Q: The target is translation initiation factor IF-1 from the chloroplasts of Lamiales, a plant order, and the sequence may be only one domain of it.
Target: MTEQKWIHEGLITESLPNGMFRVQLDNGDVVLGYISGKIRRSFIRILPGDKVKIEGSRYDSTRGRIIYRLPKKDSKDSKKDSKDSKKDSKD
The binder is a nanobody of 118 residues, numbered sequentially along the chain.
Starting binder: QVKLEESGGGLVQAGGSLRLSCAASGSTSSLINMGWFRQAPGKEREFVADIFSGTGNTYYADSVKGRFTIYRDNYKNTVYLQMNSLKPEDTAVYYCNAVDVRTAEDYWGQGTQVTVSS

The predicted pose of the binder on its target:
Amino acid sequence: MTEQKWIHEGLITESLPNGMFRVQLDNGDVVLGYISGKIRRSFIRILPGDKVKIEGSRYDSTRGRIIYRLPKKDSKDSKKDSKDSKKDSKD
Amino acid sequence: QVKLEESGGGLVQAGGSLRLSCAASGSTSSLINMGWFRQAPGKEREFVADIFSGTGNTYYADSVKGRFTIYRDNYKNTVYLQMNSLKPEDTAVYYCNAVDVRTAEDYWGQGTQVTVSS
């Protein structure tokens, strides 16, 4: 009964009204994102420039739920997790 | 504002084909996509297919993949849904849909009936 869900990485390019965000996905598409309840309860702020992991709805290809904020990619190197204890590096 | 106007619906025998059209007018430059949903009597509205404005990427529901093809004209204000190998379960009202990234709102057409008789 359930269709599959989609998961993409995306770049937040703009904050929109009503808690929505413009997200450019890694496949080039632009979609609307909204934050998950977990992110909301953790008081994580999502801002333009942030990279996120976003999960698409099985019934709506244009909207998805932002489930993680990813570490900044300044060092795009395949980080070896230097794990300097930084909690999962989710900064 | 954006207006969506569908056409091309009708009655067709199983195995036949129809082409739906949706013309968008108004402030269309911020639309993320244009596409189609359908709703059969007593059922929830379900996604059929869409095409994304910037990339041209297309997406299809599993139930129509291989039988339906979505495409747009060169000026991108009209989207078509070519429906081949139609089955009675394709009978529904087909609605054109587009999402505007600026307002985060959906636009819907008035719907066009497709009826597939066996």
């Amino acid at each position: 009964m359930t269709e599959q869900k989609w998961i993409h990485e995306g770049l937040i390019t703009e904050s929109l009204p009503n808690g929505m965000f413009r997200v450019q996905l890694d496949n080039g598409d632009v979609v609307l994102g909204y934050i998950s309840g977990k992110i909301r309860r953790s008081f994580i702020r999502i801002l333009p420039g942030d990279k996120v992991k976003i999960e698409g709805s099985r019934y709506d290809s244009t909207r998805g739920r932002i489930i993680y904020r990813l570490p900044k990619k300044d060092s795009k190197d395949s980080k070896k997790d230097s794990k300097d204890s930084k909690k999962d590096s989710k900064d | 504002q954006v207006k969506l106007e569908e056409s091309g619906g009708g009655l067709v025998q199983a195995g036949g084909s129809l082409r739906l059209s949706c013309a968008a007018s108004g402030s269309t430059s911020s639309l993320i996509n244009m596409g189609w949903f359908r709703q059969a009597p007593g059922k929830e509205r379900e996604f059929v297919a869409d095409i994304f404005s910037g990339t041209g990427n297309t997406y299809y529901a599993d139930s129509v993949k291989g039988r339906f093809t979505i495409y747009r004209d060169n000026y991108k204000n009209t989207v078509y849904l070519q429906m081949n190998s139609l089955k009675p379960e394709d009978t529904a009202v087909y609605y054109c849909n587009a999402v505007d990234v600026r307002t985060a709102e959906d636009y819907w057409g008035q719907g066009t009936q497709v009826t597939v008789s066996s």
What is this protein, and where does the nanobody sit on it?

A: IF-1 helps ribosomes begin protein synthesis. The modelled site is a strand surface with loops beside it. Its strands offer greasy target residues (Leu16, Val30, Val31, Leu32) alongside charged ones (Glu14, Arg22, Asp29, Arg63); its loops add polar Asn27, Ser61 and Thr62. At the start, the binder's CDR2 mostly addresses target Asp29 and Ser61, while CDR1 and CDR3 cover the greasy strands, Thr62 and Arg63. Structures and outcomes alike are computed, not measured, so any of them may be mistaken.

Q: Explain what the first mutation, tryptophan in place of Tyr59, does to the binding of the binder.

A: It is predicted to impair binding, so the starting design stays the running best. Binder Tyr59, in CDR2, hydrogen-bonds to target Asn27 and Asp29. Tryptophan instead rests against target Trp6 and Ser61. The larger ring may be a poor exchange for those polar contacts, though the contacts alone don't settle it.

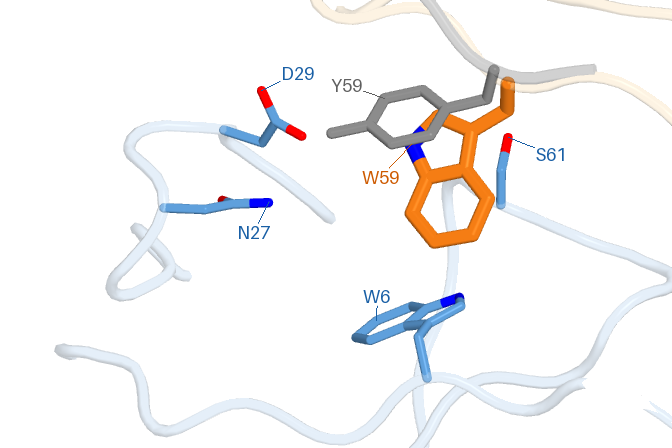
Tryptophan in place of binder Tyr59, with the old side chain gray, the new one orange, and target Trp6, Asn27, Asp29 and Ser61 blue. The close-ups each come from a single predicted structure, whose polar contacts are dashed; the text counts only contacts that most of the models share.

Q: Next, valine in place of Arg102. Is binding to the target preserved in this variant?

A: No, it's predicted to be reduced, and the running best is unchanged. Binder Arg102, in CDR3, only grazes target Leu16 and Pro17, and valine only grazes Leu16. Such slight contacts don't explain the drop; losing a positive charge may matter.

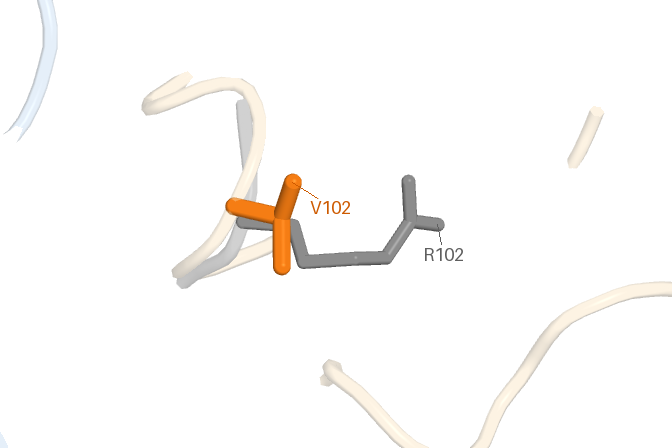
Valine in place of binder Arg102, with no target residue close enough to be drawn.

Q: Will the target be bound less tightly after lysine replaces Phe52?

A: No, more tightly, by prediction, and lysine is carried forward. Binder Phe52, in CDR2, lies against target Asp29, Val31, Ser61 and Thr62. Lysine gives up Val31 and Thr62 but stays against Asp29 and Ser61, and hydrogen-bonds to Ser61's side chain and backbone. A positive, polar side chain probably suits this acidic, polar patch better than a greasy ring.

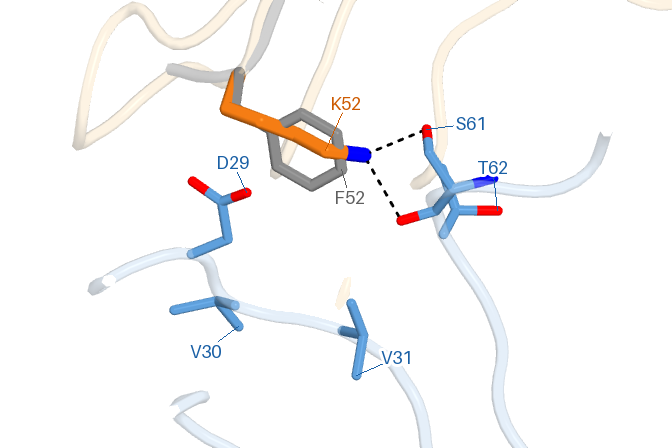
Lysine in place of binder Phe52, near target Asp29, Val30, Val31, Ser61 and Thr62.

Q: Now three mutations together: asparagine in place of Tyr59, isoleucine in place of Val101 and glutamine in place of Glu105. Predict the direction in which they shift affinity for the target.

A: Upward; affinity likely rises, and all three join the running best. In CDR2, Asn59 loses tyrosine's hydrogen bonds to target Asn27 and Asp29 and merely grazes Ser61. In CDR3, Ile101 keeps valine's contacts with target Arg22 and Leu32 and adds Val30, while residue 105 only skims Arg63 before and after. Isoleucine's extra greasy surface may help, but the mutations aren't separated.

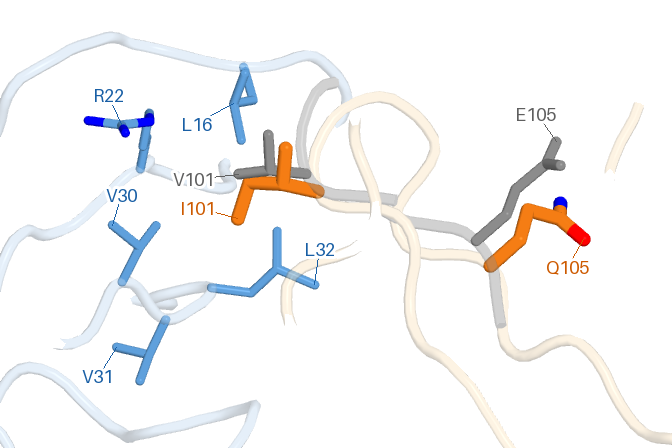
Isoleucine in place of binder Val101 and glutamine in place of Glu105, near target Leu16, Arg22, Val30, Val31 and Leu32.

Q: From there, the step combines leucine in place of Ile32, arginine in place of Lys52 and tyrosine in place of Asn59. What does this do to binding?

A: It is predicted to impair binding greatly, and none is kept. On paper the new contacts look good: Arg52 forms a salt bridge with target Asp29, Tyr59 regains its hydrogen bonds to Asn27 and Asp29, and Leu32, in CDR1, still covers Val30 and Thr62. Elsewhere, binder Val99 loses target Arg63 and Ala104 loses Leu32. Those losses seem too small to explain so large a drop.

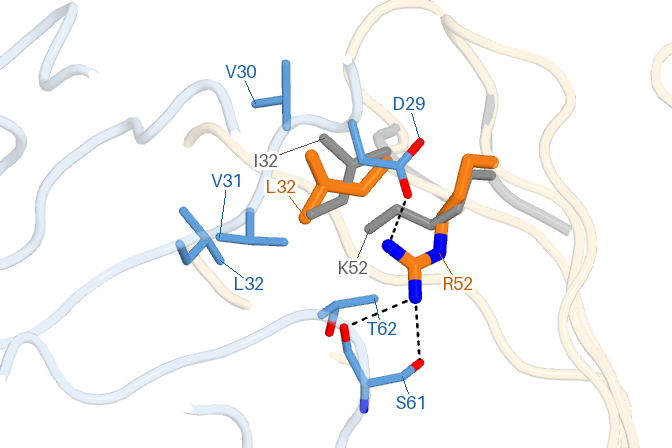
Arginine in place of binder Lys52 and leucine in place of Ile32, near target Asp29, Val30, Val31, Leu32, Ser61 and Thr62.

Q: Is binding preserved with histidine in place of Asp50?

A: No, it's predicted to be much reduced, and aspartate stays. Binder Asp50, in CDR2, hydrogen-bonds to target Ser61. With histidine the model can't place the binder reliably, so no new contacts can be read. Replacing a small acid with a bulkier ring may disturb this spot.

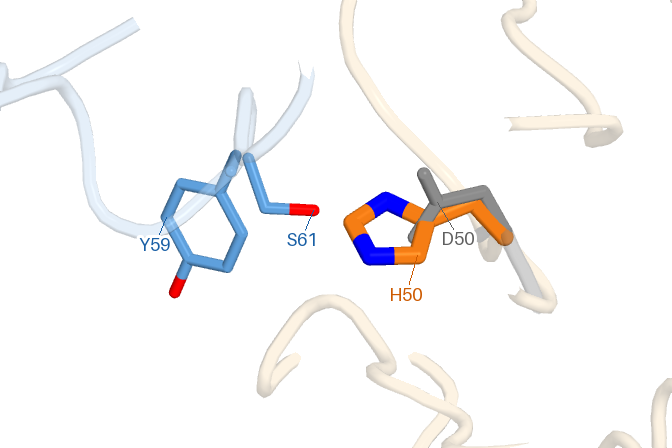
Histidine in place of binder Asp50, near target Tyr59 and Ser61.

Q: Will the target be bound less tightly with valine in place of Thr55?

A: Yes, less tightly, by prediction, so threonine remains. Binder Thr55, in CDR2, touches target Gly28 and Asp29 and hydrogen-bonds to Asp29. Valine, similar in size, touches only Gly28. Binder Lys52 picks up a salt bridge with Asp29, yet the design still falls, probably because valine's side chain cannot hydrogen-bond.

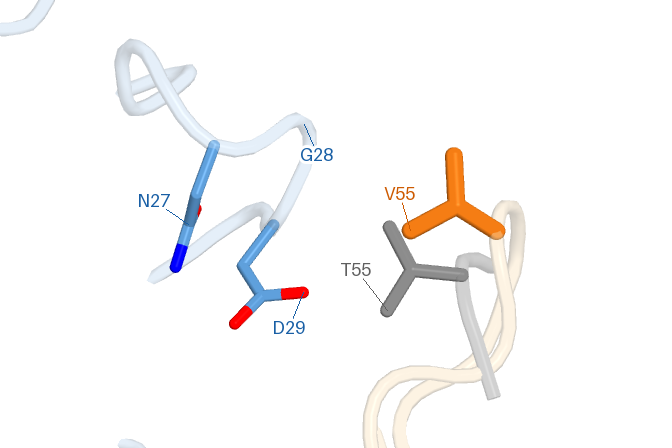
Valine in place of binder Thr55, near target Asn27, Gly28 and Asp29.

Q: The next step changes CDR3 alone: isoleucine in place of Val99, leucine in place of Ile101 and glutamate in place of Asp106. Which way does affinity shift?

A: Downward; affinity likely drops a long way, and the running best stands. Leu101 keeps isoleucine's contacts with target Arg22, Val30 and Leu32. Around target Arg63, however, Ile99 loses its contact, Glu106 loses aspartate's salt bridge, and Ala104 loses its backbone hydrogen bond. The weakened hold on Arg63 is a plausible cause, though no single mutation can be blamed.

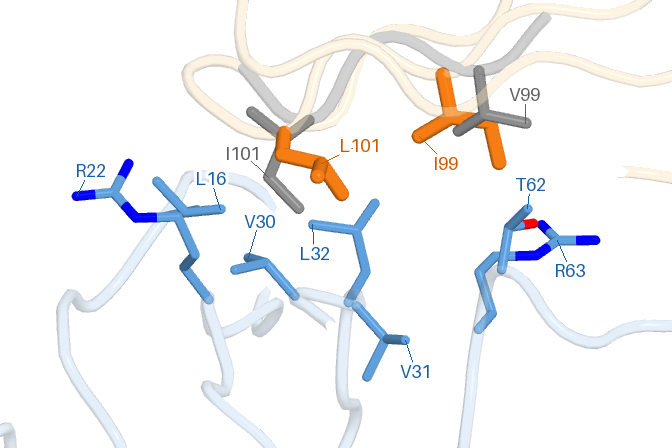
Leucine in place of binder Ile101 and isoleucine in place of Val99, near target Leu16, Arg22, Val30, Val31, Leu32, Thr62 and Arg63.

Q: Explain what serine in place of Thr55, glutamate in place of Asp100 and lysine in place of Ile101 do together.

A: They are predicted to impair binding severely, and all are dropped. Before, Thr55 holds target Asp29, Asp100 in CDR3 grazes Leu32, and Ile101 covers Arg22, Val30 and Leu32. Afterwards the model finds no trustworthy placement. Lysine puts a positive charge where target Arg22 already carries one, a likely contributor.

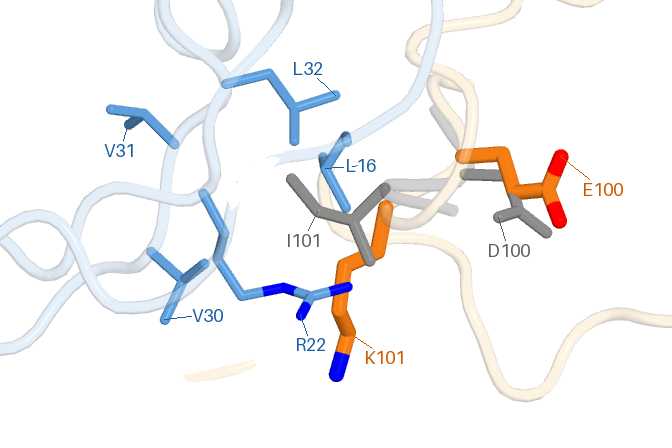
Lysine in place of binder Ile101 and glutamate in place of Asp100, near target Leu16, Arg22, Val30, Val31 and Leu32.

Q: Is binding preserved with asparagine in place of Thr55, proline in place of Asp100 and isoleucine in place of Asp106?

A: No, it's predicted to be far weaker, and the running best holds. Again the placement is unreliable, so the new contacts are unknown. Isoleucine has no charge with which to keep Asp106's salt bridge to target Arg63, which may be part of the cause; the three changes can't be told apart.

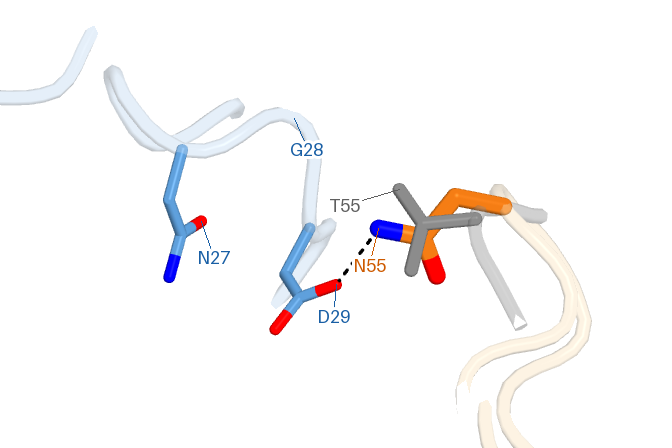
Asparagine in place of binder Thr55, near target Asn27, Gly28 and Asp29.

Q: Will the target be bound less tightly with tryptophan in place of Asn57?

A: Yes, much less tightly, by prediction, and asparagine is retained. Binder Asn57, in CDR2, touches and hydrogen-bonds to target Asp29; tryptophan makes no lasting contact with the target. Binder Ile32 also loses Val30. A large, mostly greasy ring is probably a poor partner for an acid.

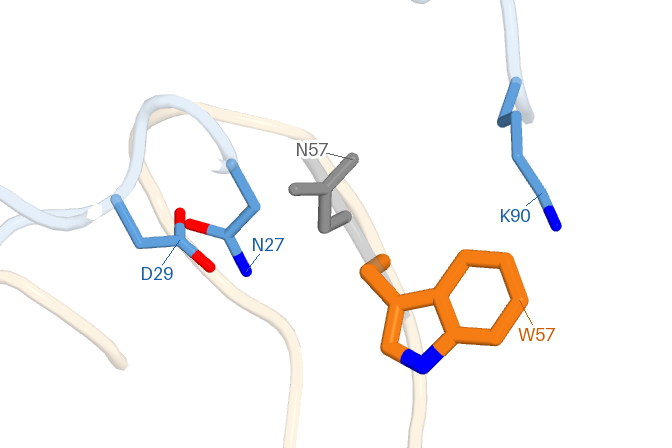
Tryptophan in place of binder Asn57, near target Asn27, Asp29 and Lys90.

Q: Now asparagine in place of Asp50, glutamine in place of Lys52 and asparagine in place of Thr55, all in CDR2. In which direction does affinity move?

A: Downward; affinity likely drops sharply, and none is adopted. Asn50 keeps the hydrogen bond to target Ser61, and Asn55 keeps one to Asp29 while adding one to Gly28's backbone. Gln52 still reaches Asp29 and Val30's backbone but loses Ser61. Removing lysine's charge beside Asp29 may hurt, though the contacts don't fully account for the fall.

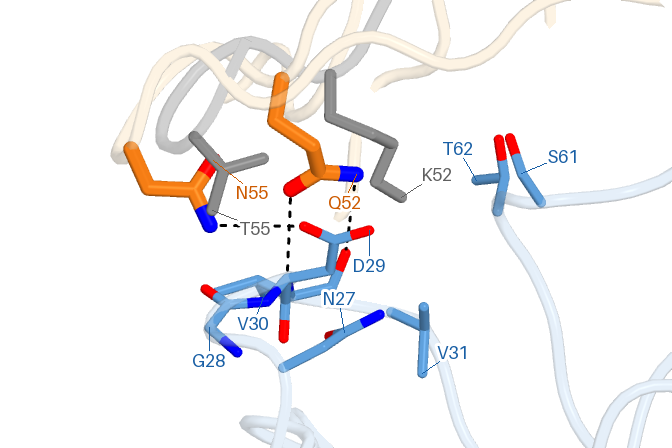
Glutamine in place of binder Lys52 and asparagine in place of Thr55, near target Asn27, Gly28, Asp29, Val30, Val31, Ser61 and Thr62.

Q: What do arginine in place of Lys52, glycine in place of Asn57 and glycine in place of Ile101 do to binding?

A: They are predicted to impair it badly, so the running best is untouched. Arg52 still meets target Asp29 and Ser61, but Gly57 loses Asp29 altogether, and Gly101 keeps only a backbone hydrogen bond to Arg22. Glycine has no side chain to fill either place, which likely contributes.

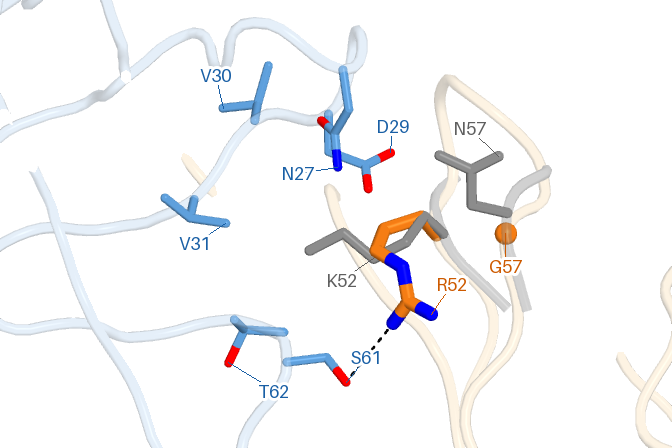
Arginine in place of binder Lys52 and glycine in place of Asn57, near target Asn27, Asp29, Val30, Val31, Ser61 and Thr62.

Q: Is binding preserved with leucine in place of Thr55, valine in place of Asn59 and glycine in place of Ala104?

A: No, it's predicted to be greatly reduced, and all three are set aside. Thr55 had bonded to target Asp29, Asn59 had grazed Ser61, and Ala104 had covered Leu32 while its backbone bonded to Arg63. The new pose is too uncertain to read. Leucine cannot replace threonine's hydrogen bond, one possible reason.

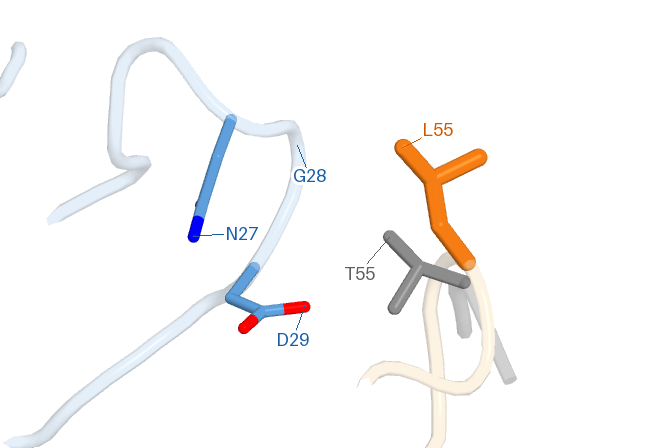
Leucine in place of binder Thr55, near target Asn27, Gly28 and Asp29.

Q: Will the target be bound less tightly with lysine in place of Thr55, leucine in place of Asn57 and proline in place of Val99?

A: Yes, far less tightly, by prediction, and the running best remains. Thr55 and Asn57 both hydrogen-bond to target Asp29, and Val99 in CDR3 lies against Thr62 and Arg63. No dependable pose shows what replaces them. Leucine's greasy side chain suits Asp29 poorly, but its share of the loss is unknown.

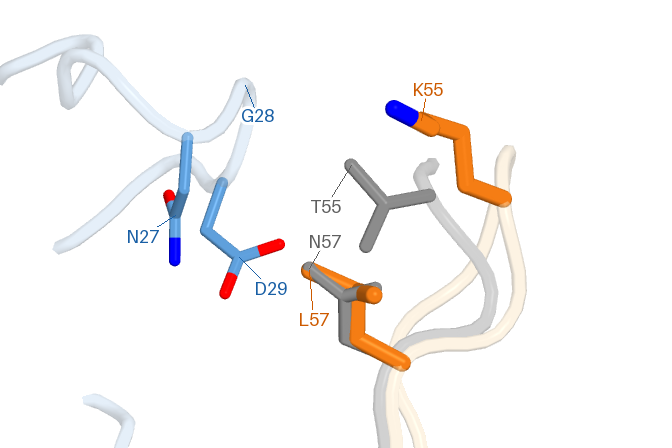
Lysine in place of binder Thr55 and leucine in place of Asn57, laid onto the earlier design's pose, near target Asn27, Gly28 and Asp29.

Q: And tryptophan in place of Ile32, phenylalanine in place of Val99 and tryptophan in place of Ile101: which way does affinity go?

A: Downward; affinity likely drops heavily, and none is kept. The old side chains lie against target Val30 and Thr62 (Ile32), Thr62 and Arg63 (Val99), and Arg22, Val30 and Leu32 (Ile101). The model can't settle the variant's position. Three bulky rings may simply be too large here.

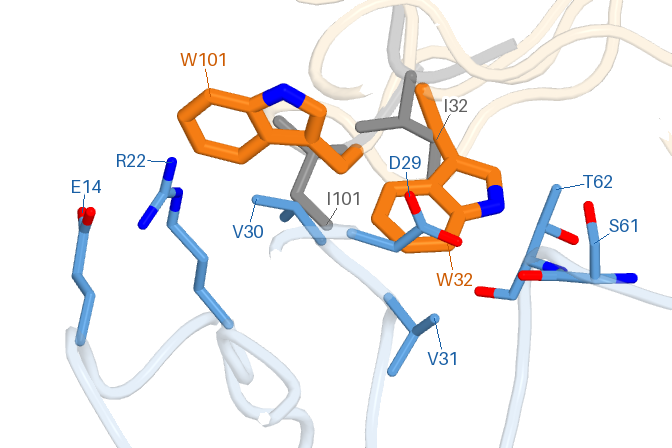
Tryptophan in place of binder Ile32 and of Ile101, laid onto the earlier design's pose, near target Glu14, Arg22, Asp29, Val30, Val31, Ser61 and Thr62.

Q: Which design is the overall best, then?

A: The one carrying Lys52, Asn59, Ile101 and Gln105, predicted to be far better than the start.
Best design: QVKLEESGGGLVQAGGSLRLSCAASGSTSSLINMGWFRQAPGKEREFVADIKSGTGNTNYADSVKGRFTIYRDNYKNTVYLQMNSLKPEDTAVYYCNAVDIRTAQDYWGQGTQVTVSS

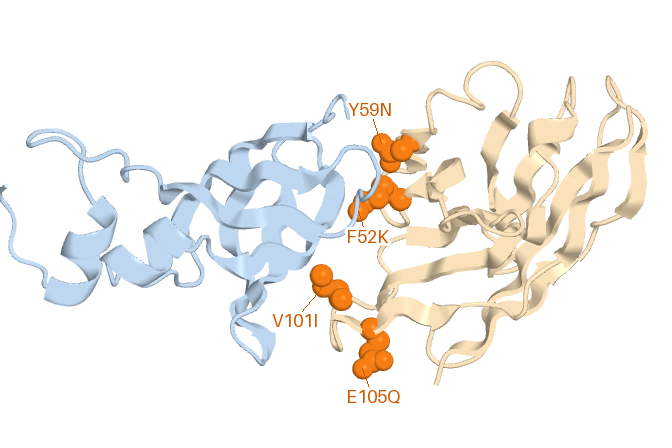
The whole complex, target pale blue and binder pale orange, with the side chains that differ from the start as orange spheres.

Q: What does this target want from a binder?

A: The predictions favor a polar CDR2 around target Asp29 and Ser61. Position 52 favors lysine over phenylalanine; arginine and glutamine appear only in losing combinations. Thr55 and Asn57 should keep their hydrogen bonds to Asp29: valine at 55 and tryptophan at 57 each lose alone. Asp50 should stay, since histidine alone costs much. Position 59 is less clear: tryptophan loses to tyrosine, while asparagine arrives in a winning group.

On the greasy strands, the predictions favor medium-sized aliphatic side chains: Ile32 in CDR1 and Ile101 in CDR3. Leucine and tryptophan at both places, and lysine and glycine at 101, fall only in company, so that advice is tentative. Around target Arg63, Val99, Ala104 and Asp106 look worth keeping, again without isolated tests. Arg102 is worth keeping too: valine alone lowers the ranking, and in the best design's model the arginine forms a salt bridge with target Glu14.

What to avoid is greasy bulk beside Asp29 and, more cautiously, lost acidity facing Arg63 or oversized rings against the strands. Good-looking contacts aren't enough, either: several variants keep or gain hydrogen bonds and are still predicted to bind much worse.